# Mutations in a minibinder against a Thermomicrobia DUF1917 domain-containing protein

Target sequence: MAGPTTTTIRATAAWAYAPGVERLDQERAGFWRSILRRRYAGEVWHRVSALVRAGELGPAARLRPLAQEKAFELRVYVADIGDRAEVDRVRRGLWRMGFRHPIACYDWRGRRRWRDPGAERTTPKELWRPR

Starting binder sequence: ESAREKILREAKEMAKDNGLTKEEEAELLKLVEETMKEVEEEAAKSGGMSKSERDELMDLYATLARIAFVALKFAERQ

The predicted pose of the binder on its target:
């Protein structure tokens, strides 16, 4: 059973994206990844989506459910995973808004390309916590 | 309190906490209702899913739906 996705739910999750996900080049794009517990997902998504729309974080973000984890996966995209300045700029933005735990940046194939010190202890459990 | 009742209560609380108008709140509650119905229908097609599993799935997707709705409404106000 391939996680039965409801069409309404998928459409809603797709509309949670900041504009720009569809313009990303999958061979170049990547994303910083974090796991949000249900309690914090709304607050964190509200802030992330607003910053992405304002051009103050990355070009796009996505929130999707992880049913087996009873949590949500947050992805904050970079247009070019090989552009270290962009990757670092987006990470610093996440740091300033409270992403103080170790996280990693993945390419579109799921390979870990960049990481904070200690991130291997938390992957795939890069769990967001409040300040 | 049932899973359905909890999900609707949380959506109403989020609407109030985010200053949604009565019209916006009604739209949110309709979306959440539709989301719950869709999850129940998909679970029925799959078979073999316990009530507890269905309730958890319903809660997760309804939470995503309300989070996305509120974020989009604020984006529209800008």
């Amino acid at each position: 059973m391939a996680g039965p996705t409801t069409t309404t739910i998928r459409a809603t999750a797709a509309w949670a994206y900041a504009p720009g996900v569809e313009r990303l080049d999958q061979e170049r794009a990547g994303f910083w990844r974090s796991i949000l517990r249900r309690r914090y997902a709304g607050e964190v998504w509200h802030r992330v989506s607003a910053l992405v729309r304002a051009g103050e974080l990355g070009p796009a973000a996505r929130l999707r459910p992880l049913a087996q984890e009873k949590a949500f996966e947050l992805r904050v995209y970079v247009a070019d995973i090989g552009d270290r300045a962009e990757v670092d700029r987006v990470r610093r933005g996440l740091w300033r808004m409270g992403f103080r735990h170790p996280i990693a940046c993945y390419d579109w194939r799921g390979r870990r390309r960049w990481r904070d010190p200690g991130a291997e202890r938390t992957t795939p459990k890069e769990l967001w916590r409040p300040r | 309190e049932s899973a359905r009742e909890k999900i609707l209560r949380e959506a109403k609380e989020m609407a109030k906490d985010n200053g949604l108008t009565k019209e916006e709140e009604a739209e949110l509650l309709k979306l959440v209702e539709e989301t719950m119905k869709e999850v129940e229908e998909e679970a029925a097609k799959s078979g073999g899913m316990s009530k507890s599993e269905r309730d958890e799935l319903m809660d997760l997707y309804a939470t995503l739906a309300r989070i996305a709705f509120v974020a989009l409404k604020f984006a529209e106000r800008q």

The 78-residue binder has three helices and meets the target mainly through helix 3. The site includes a largely nonpolar patch, formed by target strand residues L63, P65 and F72 and helix residues A41, G42 and W45, bordered by the target's basic R38, R53 and K70. All structures and binding outcomes here are predictions, with no experimental measurements behind them.

Each trial mutates the parent sequence, meaning the best design so far. Mutated residues always belong to the binder.

## Trial 1: L31A, A75S

L31 in helix 2 grazes target T8, and A75 in helix 3 rests against target R53. Predicted binding is essentially unchanged relative to the parent sequence, which is retained. A31 makes no lasting contact and S75 still meets target R53, suggesting some tolerance at both positions.

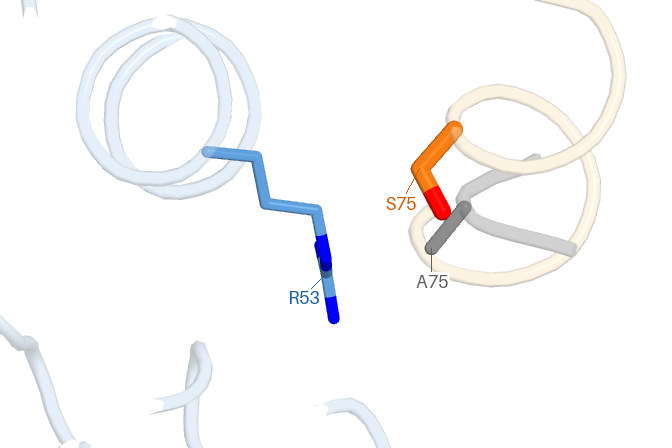
A75S beside target R53, with the old side chain gray, the new one orange and target residues blue. Throughout, dashed lines are the polar contacts of just the one model drawn; only those that persist from model to model count as bonds in the text.

## Trial 2: E38Q, L64G, I67L, A71L

In helix 3, L64 lies on target L63, P65 and F72, and I67 on target A41, G42 and W45. E38 in helix 2 brushes target T8 and I9, while A71 skims target W45, H46 and S49. The variant is predicted to bind far more loosely and is discarded. No reliable pose emerges. Glycine may both remove packing and destabilize the helix, although its effect is not isolated.

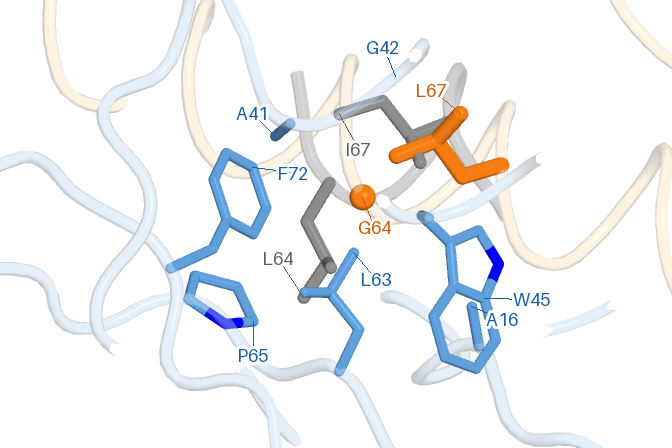
I67L and L64G with target W45, L63, P65 and F72.

## Trial 3: E38A, L57E, I67Q, L72F

I67 covers the patch around target W45, whereas E38, L57 and L72 only graze target T8/I9, A67 and R53, respectively. By prediction, this variant may well bind far less tightly, and the parent sequence stays. Its placement is uncertain, possibly because a polar glutamine at 67 suits the nonpolar patch poorly.

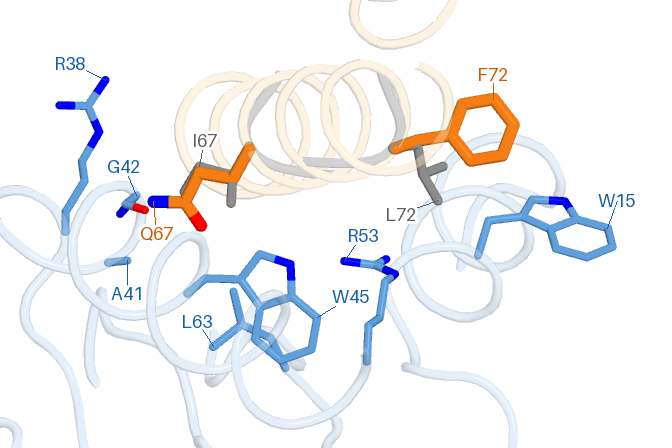
I67Q and L72F overlaid on the parent pose, with target G42, W45 and R53.

## Trial 4: E38K, T63F, R66E, L72R

T63 hydrogen-bonds to target R38 and touches target F72, while R66 sits near that same arginine. E38 and L72 are peripheral. Computed binding is greatly weakened, and the set is dropped. The complex is poorly defined. R66E should relieve charge repulsion, but any benefit may be outweighed by replacing the T63 hydroxyl with a bulky ring or adding positive charge elsewhere.

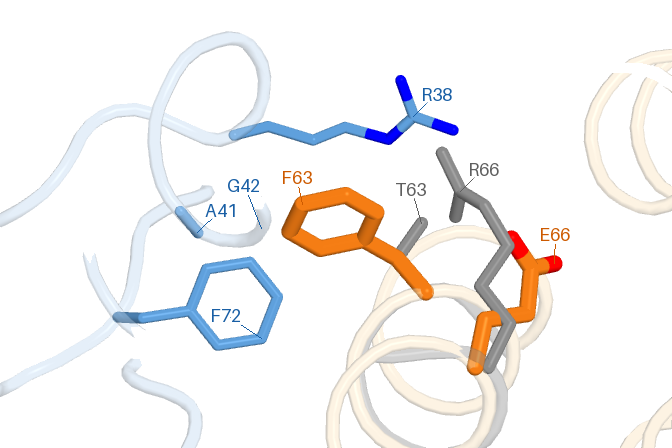
T63F and R66E overlaid on the parent pose, with target R38 and F72.

## Trial 5: E10M, T35D

E10 in helix 1 forms a salt bridge with target R38, and T35 in helix 2 brushes target I9. Binding is expected to be far looser, so neither mutation is kept. The binder finds no dependable position. Methionine cannot keep the salt bridge, and aspartate may also weaken helix 2.

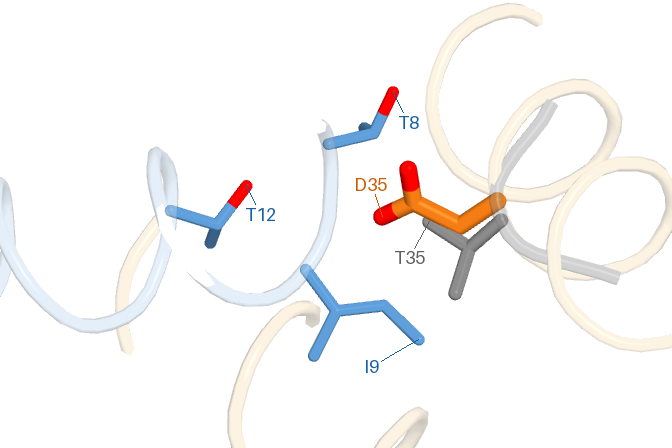
T35D overlaid on the parent pose, with target T8, I9 and T12.

## Trial 6: E10Y, L60F

E10 pairs with target R38, while L60 in helix 3 nestles among target P65, A67, K70 and F72. As modelled, this variant may well bind much less tightly, and it is set aside. Its pose is unresolved. Either the lost charge pair or crowding by phenylalanine could be responsible.

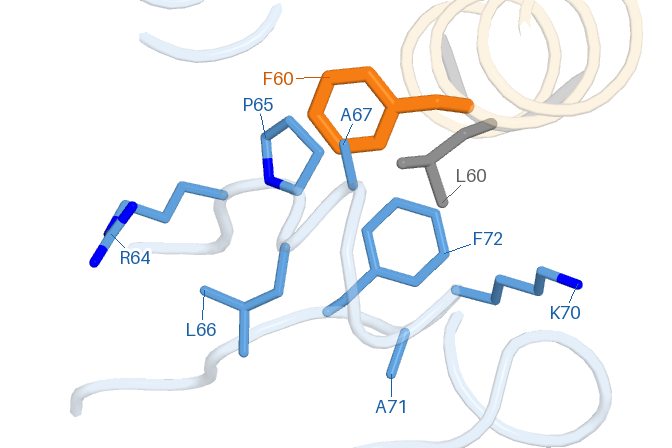
L60F overlaid on the parent pose, with target P65, A67, K70 and F72.

## Trial 7: S46L, M49Y, D59W, L60Y

D59 forms a salt bridge with target R38, and L60 lies against the target strands. S46 in helix 2 and loop residue M49 make no persistent contact. Predicted binding falls sharply, leaving the parent sequence in place. No trustworthy pose results. The adjacent aromatics at 59 and 60 may overfill the interface while removing a favorable charge.

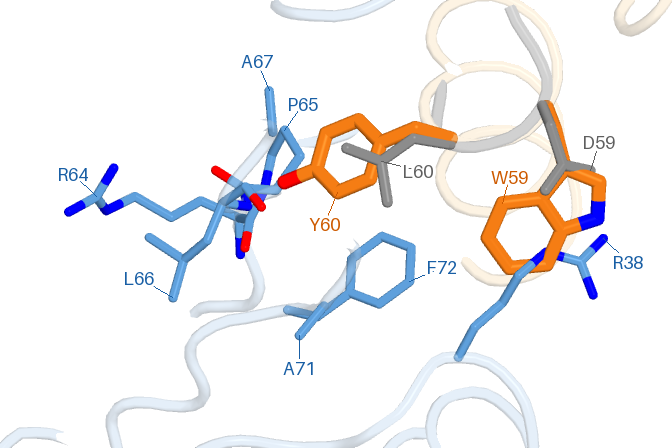
L60Y and D59W overlaid on the parent pose, with target R38, P65 and F72.

## Trial 8: V39T, Y61F

Y61 in helix 3 rests on target I9 and P65, while V39 in helix 2 has no stable target partner. The variant is computed to be a far looser binder and is rejected. Its position is uncertain, and the contacts do not explain so large an effect from conservative changes. The tyrosine hydroxyl may matter, or threonine may disturb the binder's fold.

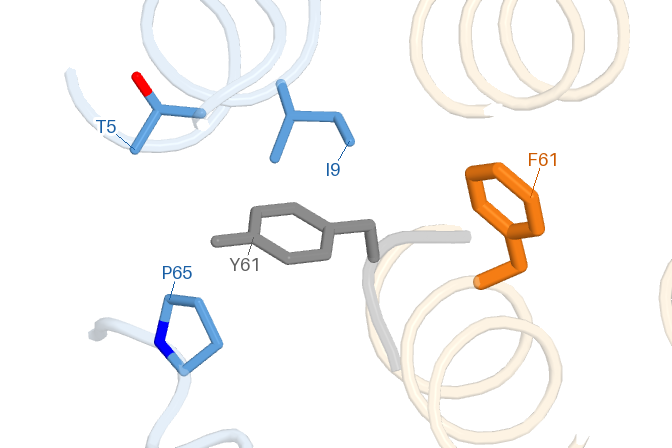
Y61F overlaid on the parent pose, with target T5, I9 and P65.

## Trial 9: E38Q, F74L

E38 lightly touches target T8 and I9, and F74, late in helix 3, leans on target H46. By prediction, this variant may well bind more tightly, and it becomes the parent sequence. Q38 grazes target T8 and R10, L74 has no lasting contact, and binder A68 loses its packing against target A16. These contacts do not explain the gain, and neither mutation can be credited alone.

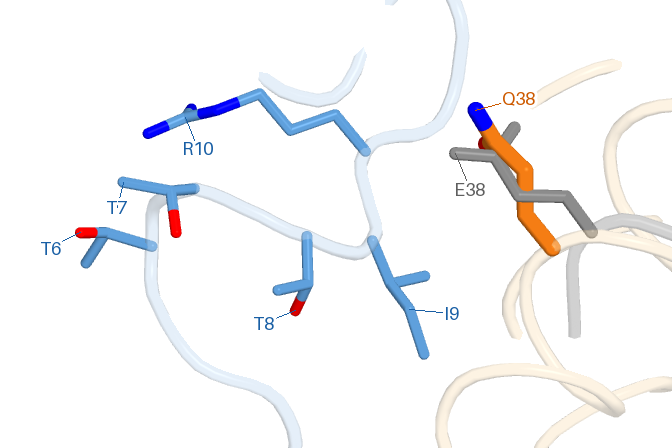
E38Q with target T8, I9 and R10.

## Trial 10: E53F, A68M

Both positions lie in helix 3, where E53 has no regular target contact and A68 just reaches target A13. Modelled binding is much weakened, and the pair is dropped. The binder cannot be placed reliably. Methionine may need more room than position 68 offers, or losing a charge at 53 may matter near this basic site.

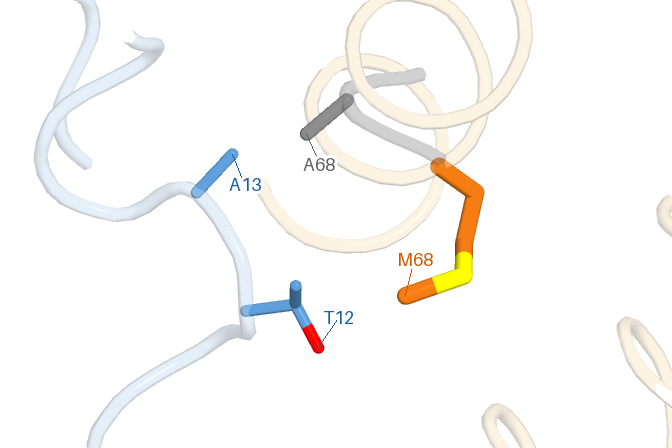
A68M overlaid on the parent pose, with target T12 and A13.

## Trial 11: L60M, A65E

L60 contacts target P65, A67, K70 and F72, while A65, further along helix 3, makes no consistent contact. Binding is predicted to be far looser, and the parent sequence stands. No convincing pose is found. Flexible methionine may reproduce leucine's fit poorly, though the new charge at 65 could also contribute.

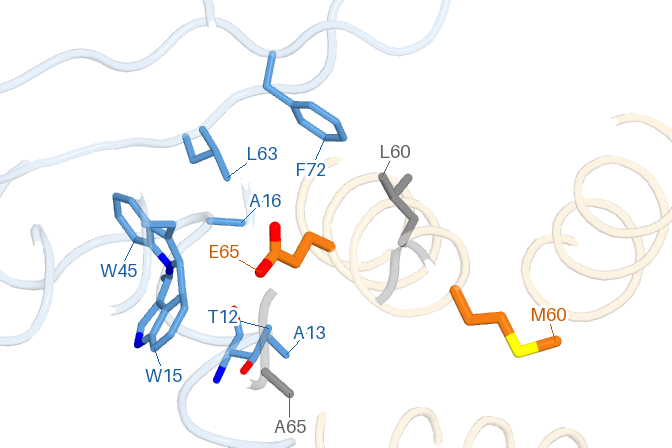
L60M and A65E with target W15, W45, L63 and F72.

## Trial 12: E10M, K45A, L60D, A71K

E10 pairs with target R38, L60 covers the strand patch, and A71 skims target W45, H46 and S49. K45 in helix 2 has no steady partner on the target. As computed, this variant may well bind far less tightly, and it is discarded. Its placement is unresolved. Putting charges against largely nonpolar surfaces while removing a salt bridge is plausibly costly.

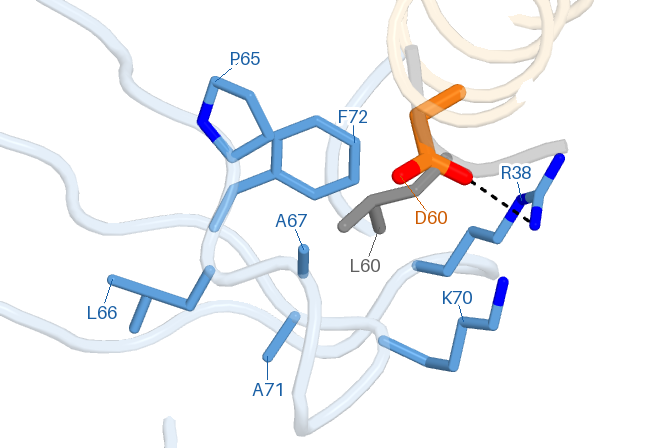
L60D with target P65, A67, K70 and F72.

## Trial 13: E42N, E56P, Y61H, L64I

E56 lies along target K70 and forms a salt bridge with it. Y61 meets target I9 and P65, L64 meets target A13, L63, P65 and F72, and E42 makes no sustained contact. Predicted binding is greatly weakened, so none of the mutations is kept. The complex is ill defined. Proline is one suspect, since it removes the salt bridge and may distort helix 3.

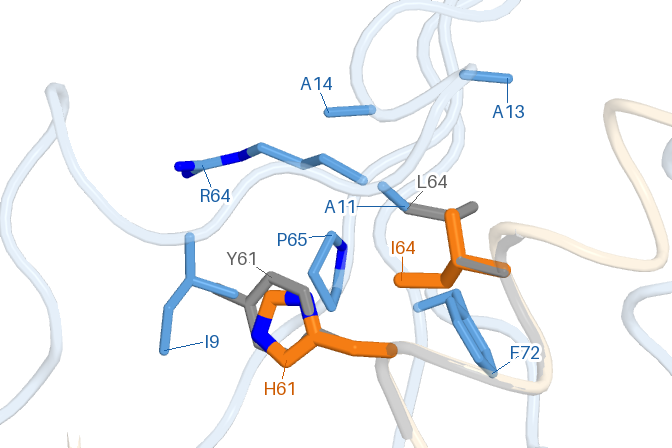
L64I and Y61H overlaid on the parent pose, with target I9, P65 and F72.

## Trial 14: S46W, L60I, L64V, A75S

L60 and L64 share target P65 and F72, A75 meets target R53, and S46 lacks a stable contact. The variant is expected to bind far more loosely and is set aside. No dependable pose emerges. Isoleucine and valine branch close to the backbone, which may suit this helical face poorly. A75S seems a less likely cause, given trial 1.

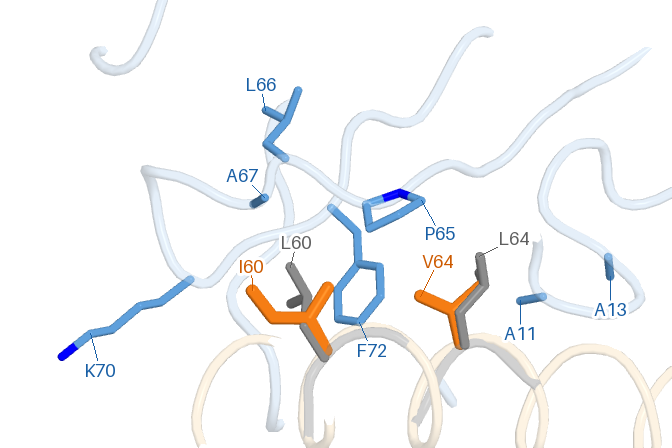
L64V and L60I overlaid on the parent pose, with target P65, K70 and F72.

## Trial 15: L31M, Q38L, E42M, L72F

Q38 brushes target T8 and R10, L72 brushes target R53, and L31 and E42 have no lasting contacts. By prediction, this variant may well bind much less tightly, and the parent sequence remains. Its pose is uncertain, and such light contacts do not account for the loss. L72F also appears in trial 3, again among other mutations.

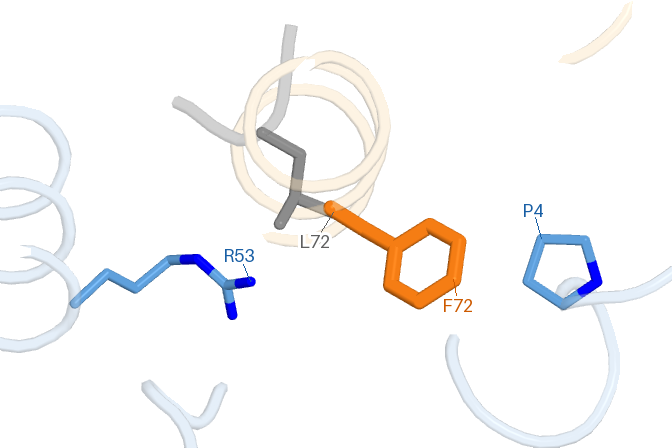
L72F with target P4 and R53.

## Trial 16: S46N, E56R

E56, early in helix 3, pairs with target K70, while S46 has no regular partner. Computed binding is sharply weakened, and both mutations are dropped. The binder shifts, with R56 hydrogen-bonding to the backbone of target A67 and binder A68 settling against target I9. N46 remains unengaged. Reversing the charge beside target K70 probably costs more than the new contacts return.

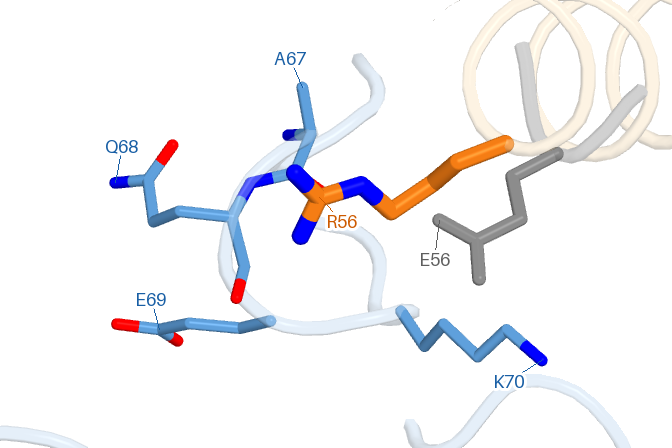
E56R with target A67, Q68, E69 and K70.

## Trial 17: N18Q, L64A, I67L, L72A

L64 lies on target A13, L63, P65 and F72. I67 covers target A41, G42 and W45 and makes a backbone hydrogen bond to target H46. L72 grazes target R53, and N18 in helix 1 has no persistent contact. The variant is predicted to bind more tightly and becomes the parent sequence.

The pose shifts. A64 still touches target P65 and F72, while L67 keeps the earlier packing, reaches target L63 and makes its backbone hydrogen bond to target W45. Q18 brushes target H46, and A72 brushes target Y17. Binder T63, A71 and L74 gain packing against target R38, W45 and R53, respectively, although L60 leaves target A67.

Alanine at 64 may let helix 3 reseat while preserving its helical structure, which the glycine accompanying I67L in trial 2 would do less well. The gain nevertheless belongs to the whole set.

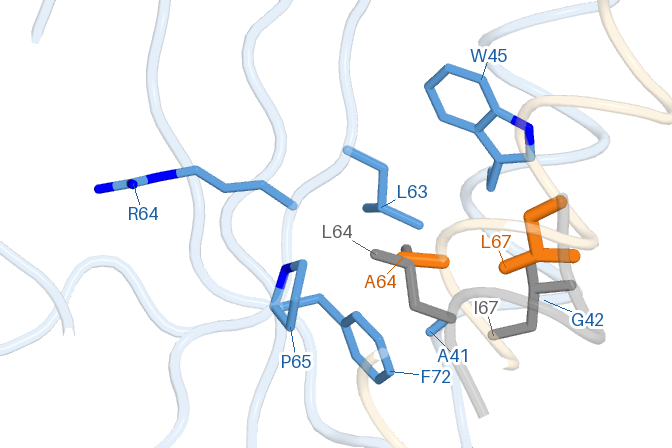
I67L and L64A with target W45, L63, P65 and F72.

## Trial 18: L67M, A68T

L67 sits against target A41, G42, W45 and L63, and A68 lightly touches target Y17 and W45. As modelled, this variant may well bind far less tightly, and it is rejected. No reliable placement is found. Methionine may fit the patch less snugly than leucine or isoleucine, or position 68 may need to stay small, consistent with trial 10.

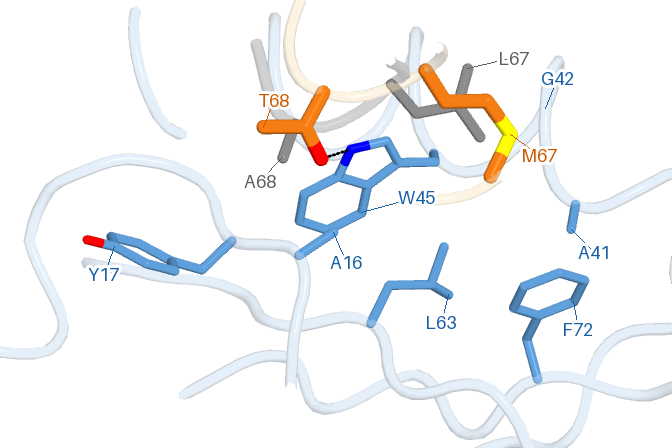
L67M and A68T with target Y17, A41, G42, W45 and L63.

## Trial 19: L31Q, D59Q

D59 forms a salt bridge with target R38, while L31 makes no steady contact. Predicted binding is greatly weakened, and the parent sequence is retained. In a shifted pose, Q31 grazes target P4, and Q59 lies against target R38 and hydrogen-bonds to it. Binder T63 and L67 lose their hydrogen bonds to target R38 and W45, respectively. A neutral amide seems a poor substitute for the charge pair, even though binder R66 no longer sits near target R38, but L31Q may contribute.

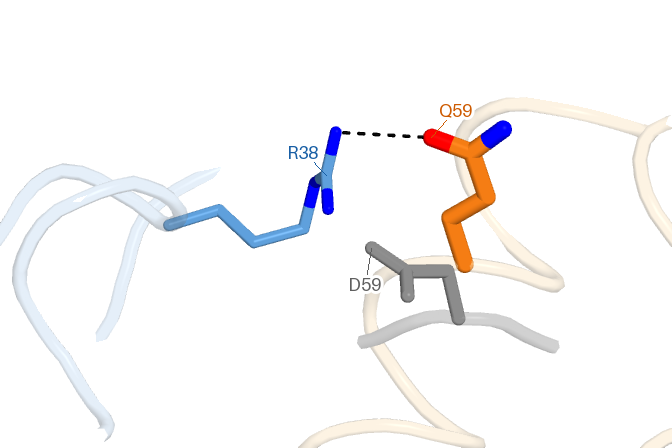
D59Q with target R38.

## Final design: N18Q, E38Q, L64A, I67L, L72A, F74L

The best design is the trial 17 variant, which also carries the mutations of trial 9. Its predicted binding is far better than that of the starting design, and its interface is modelled with confidence.

Final binder sequence: ESAREKILREAKEMAKDQGLTKEEEAELLKLVEETMKQVEEEAAKSGGMSKSERDELMDLYATAARLAFVAAKLAERQ

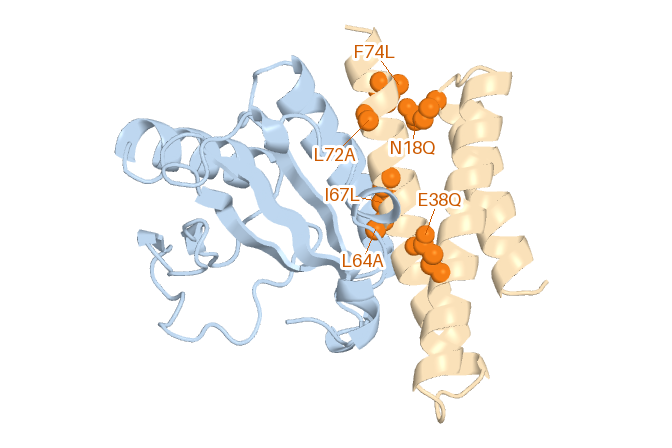
The final complex, with the target pale blue, the binder pale orange and side chains that differ from the start as orange spheres.

## What the predictions favor

The predictions favor a helix that lays closely fitted nonpolar side chains across target W45, L63, P65 and F72. In the final binder these are L60, Y61, A64, L67 and A71. Leucine is preferred at 60, where every variant with a replacement fares far worse, and the same holds for tyrosine at 61. Alanine at 64 with leucine at 67 belongs to the best combination, and positions 68 and 71 appear best kept small. At the edges, binder L74, A75 and Q78 rest against target R53, binder L57 meets target T5 and A67, and binder E42 hydrogen-bonds to target T8.

Around this core, the predictions favor acidic partners for the target's basic residues. Binder E10 and D59 pair with target R38, supported by a hydrogen bond from binder T63, and binder E56 pairs with target K70.

Because every trial combines mutations, these preferences are inferences. They argue against neutralizing or reversing those acids, placing charged or polar groups on the nonpolar patch, introducing aromatic bulk at binder positions 59, 60 or 63, and putting glycine or proline into helix 3.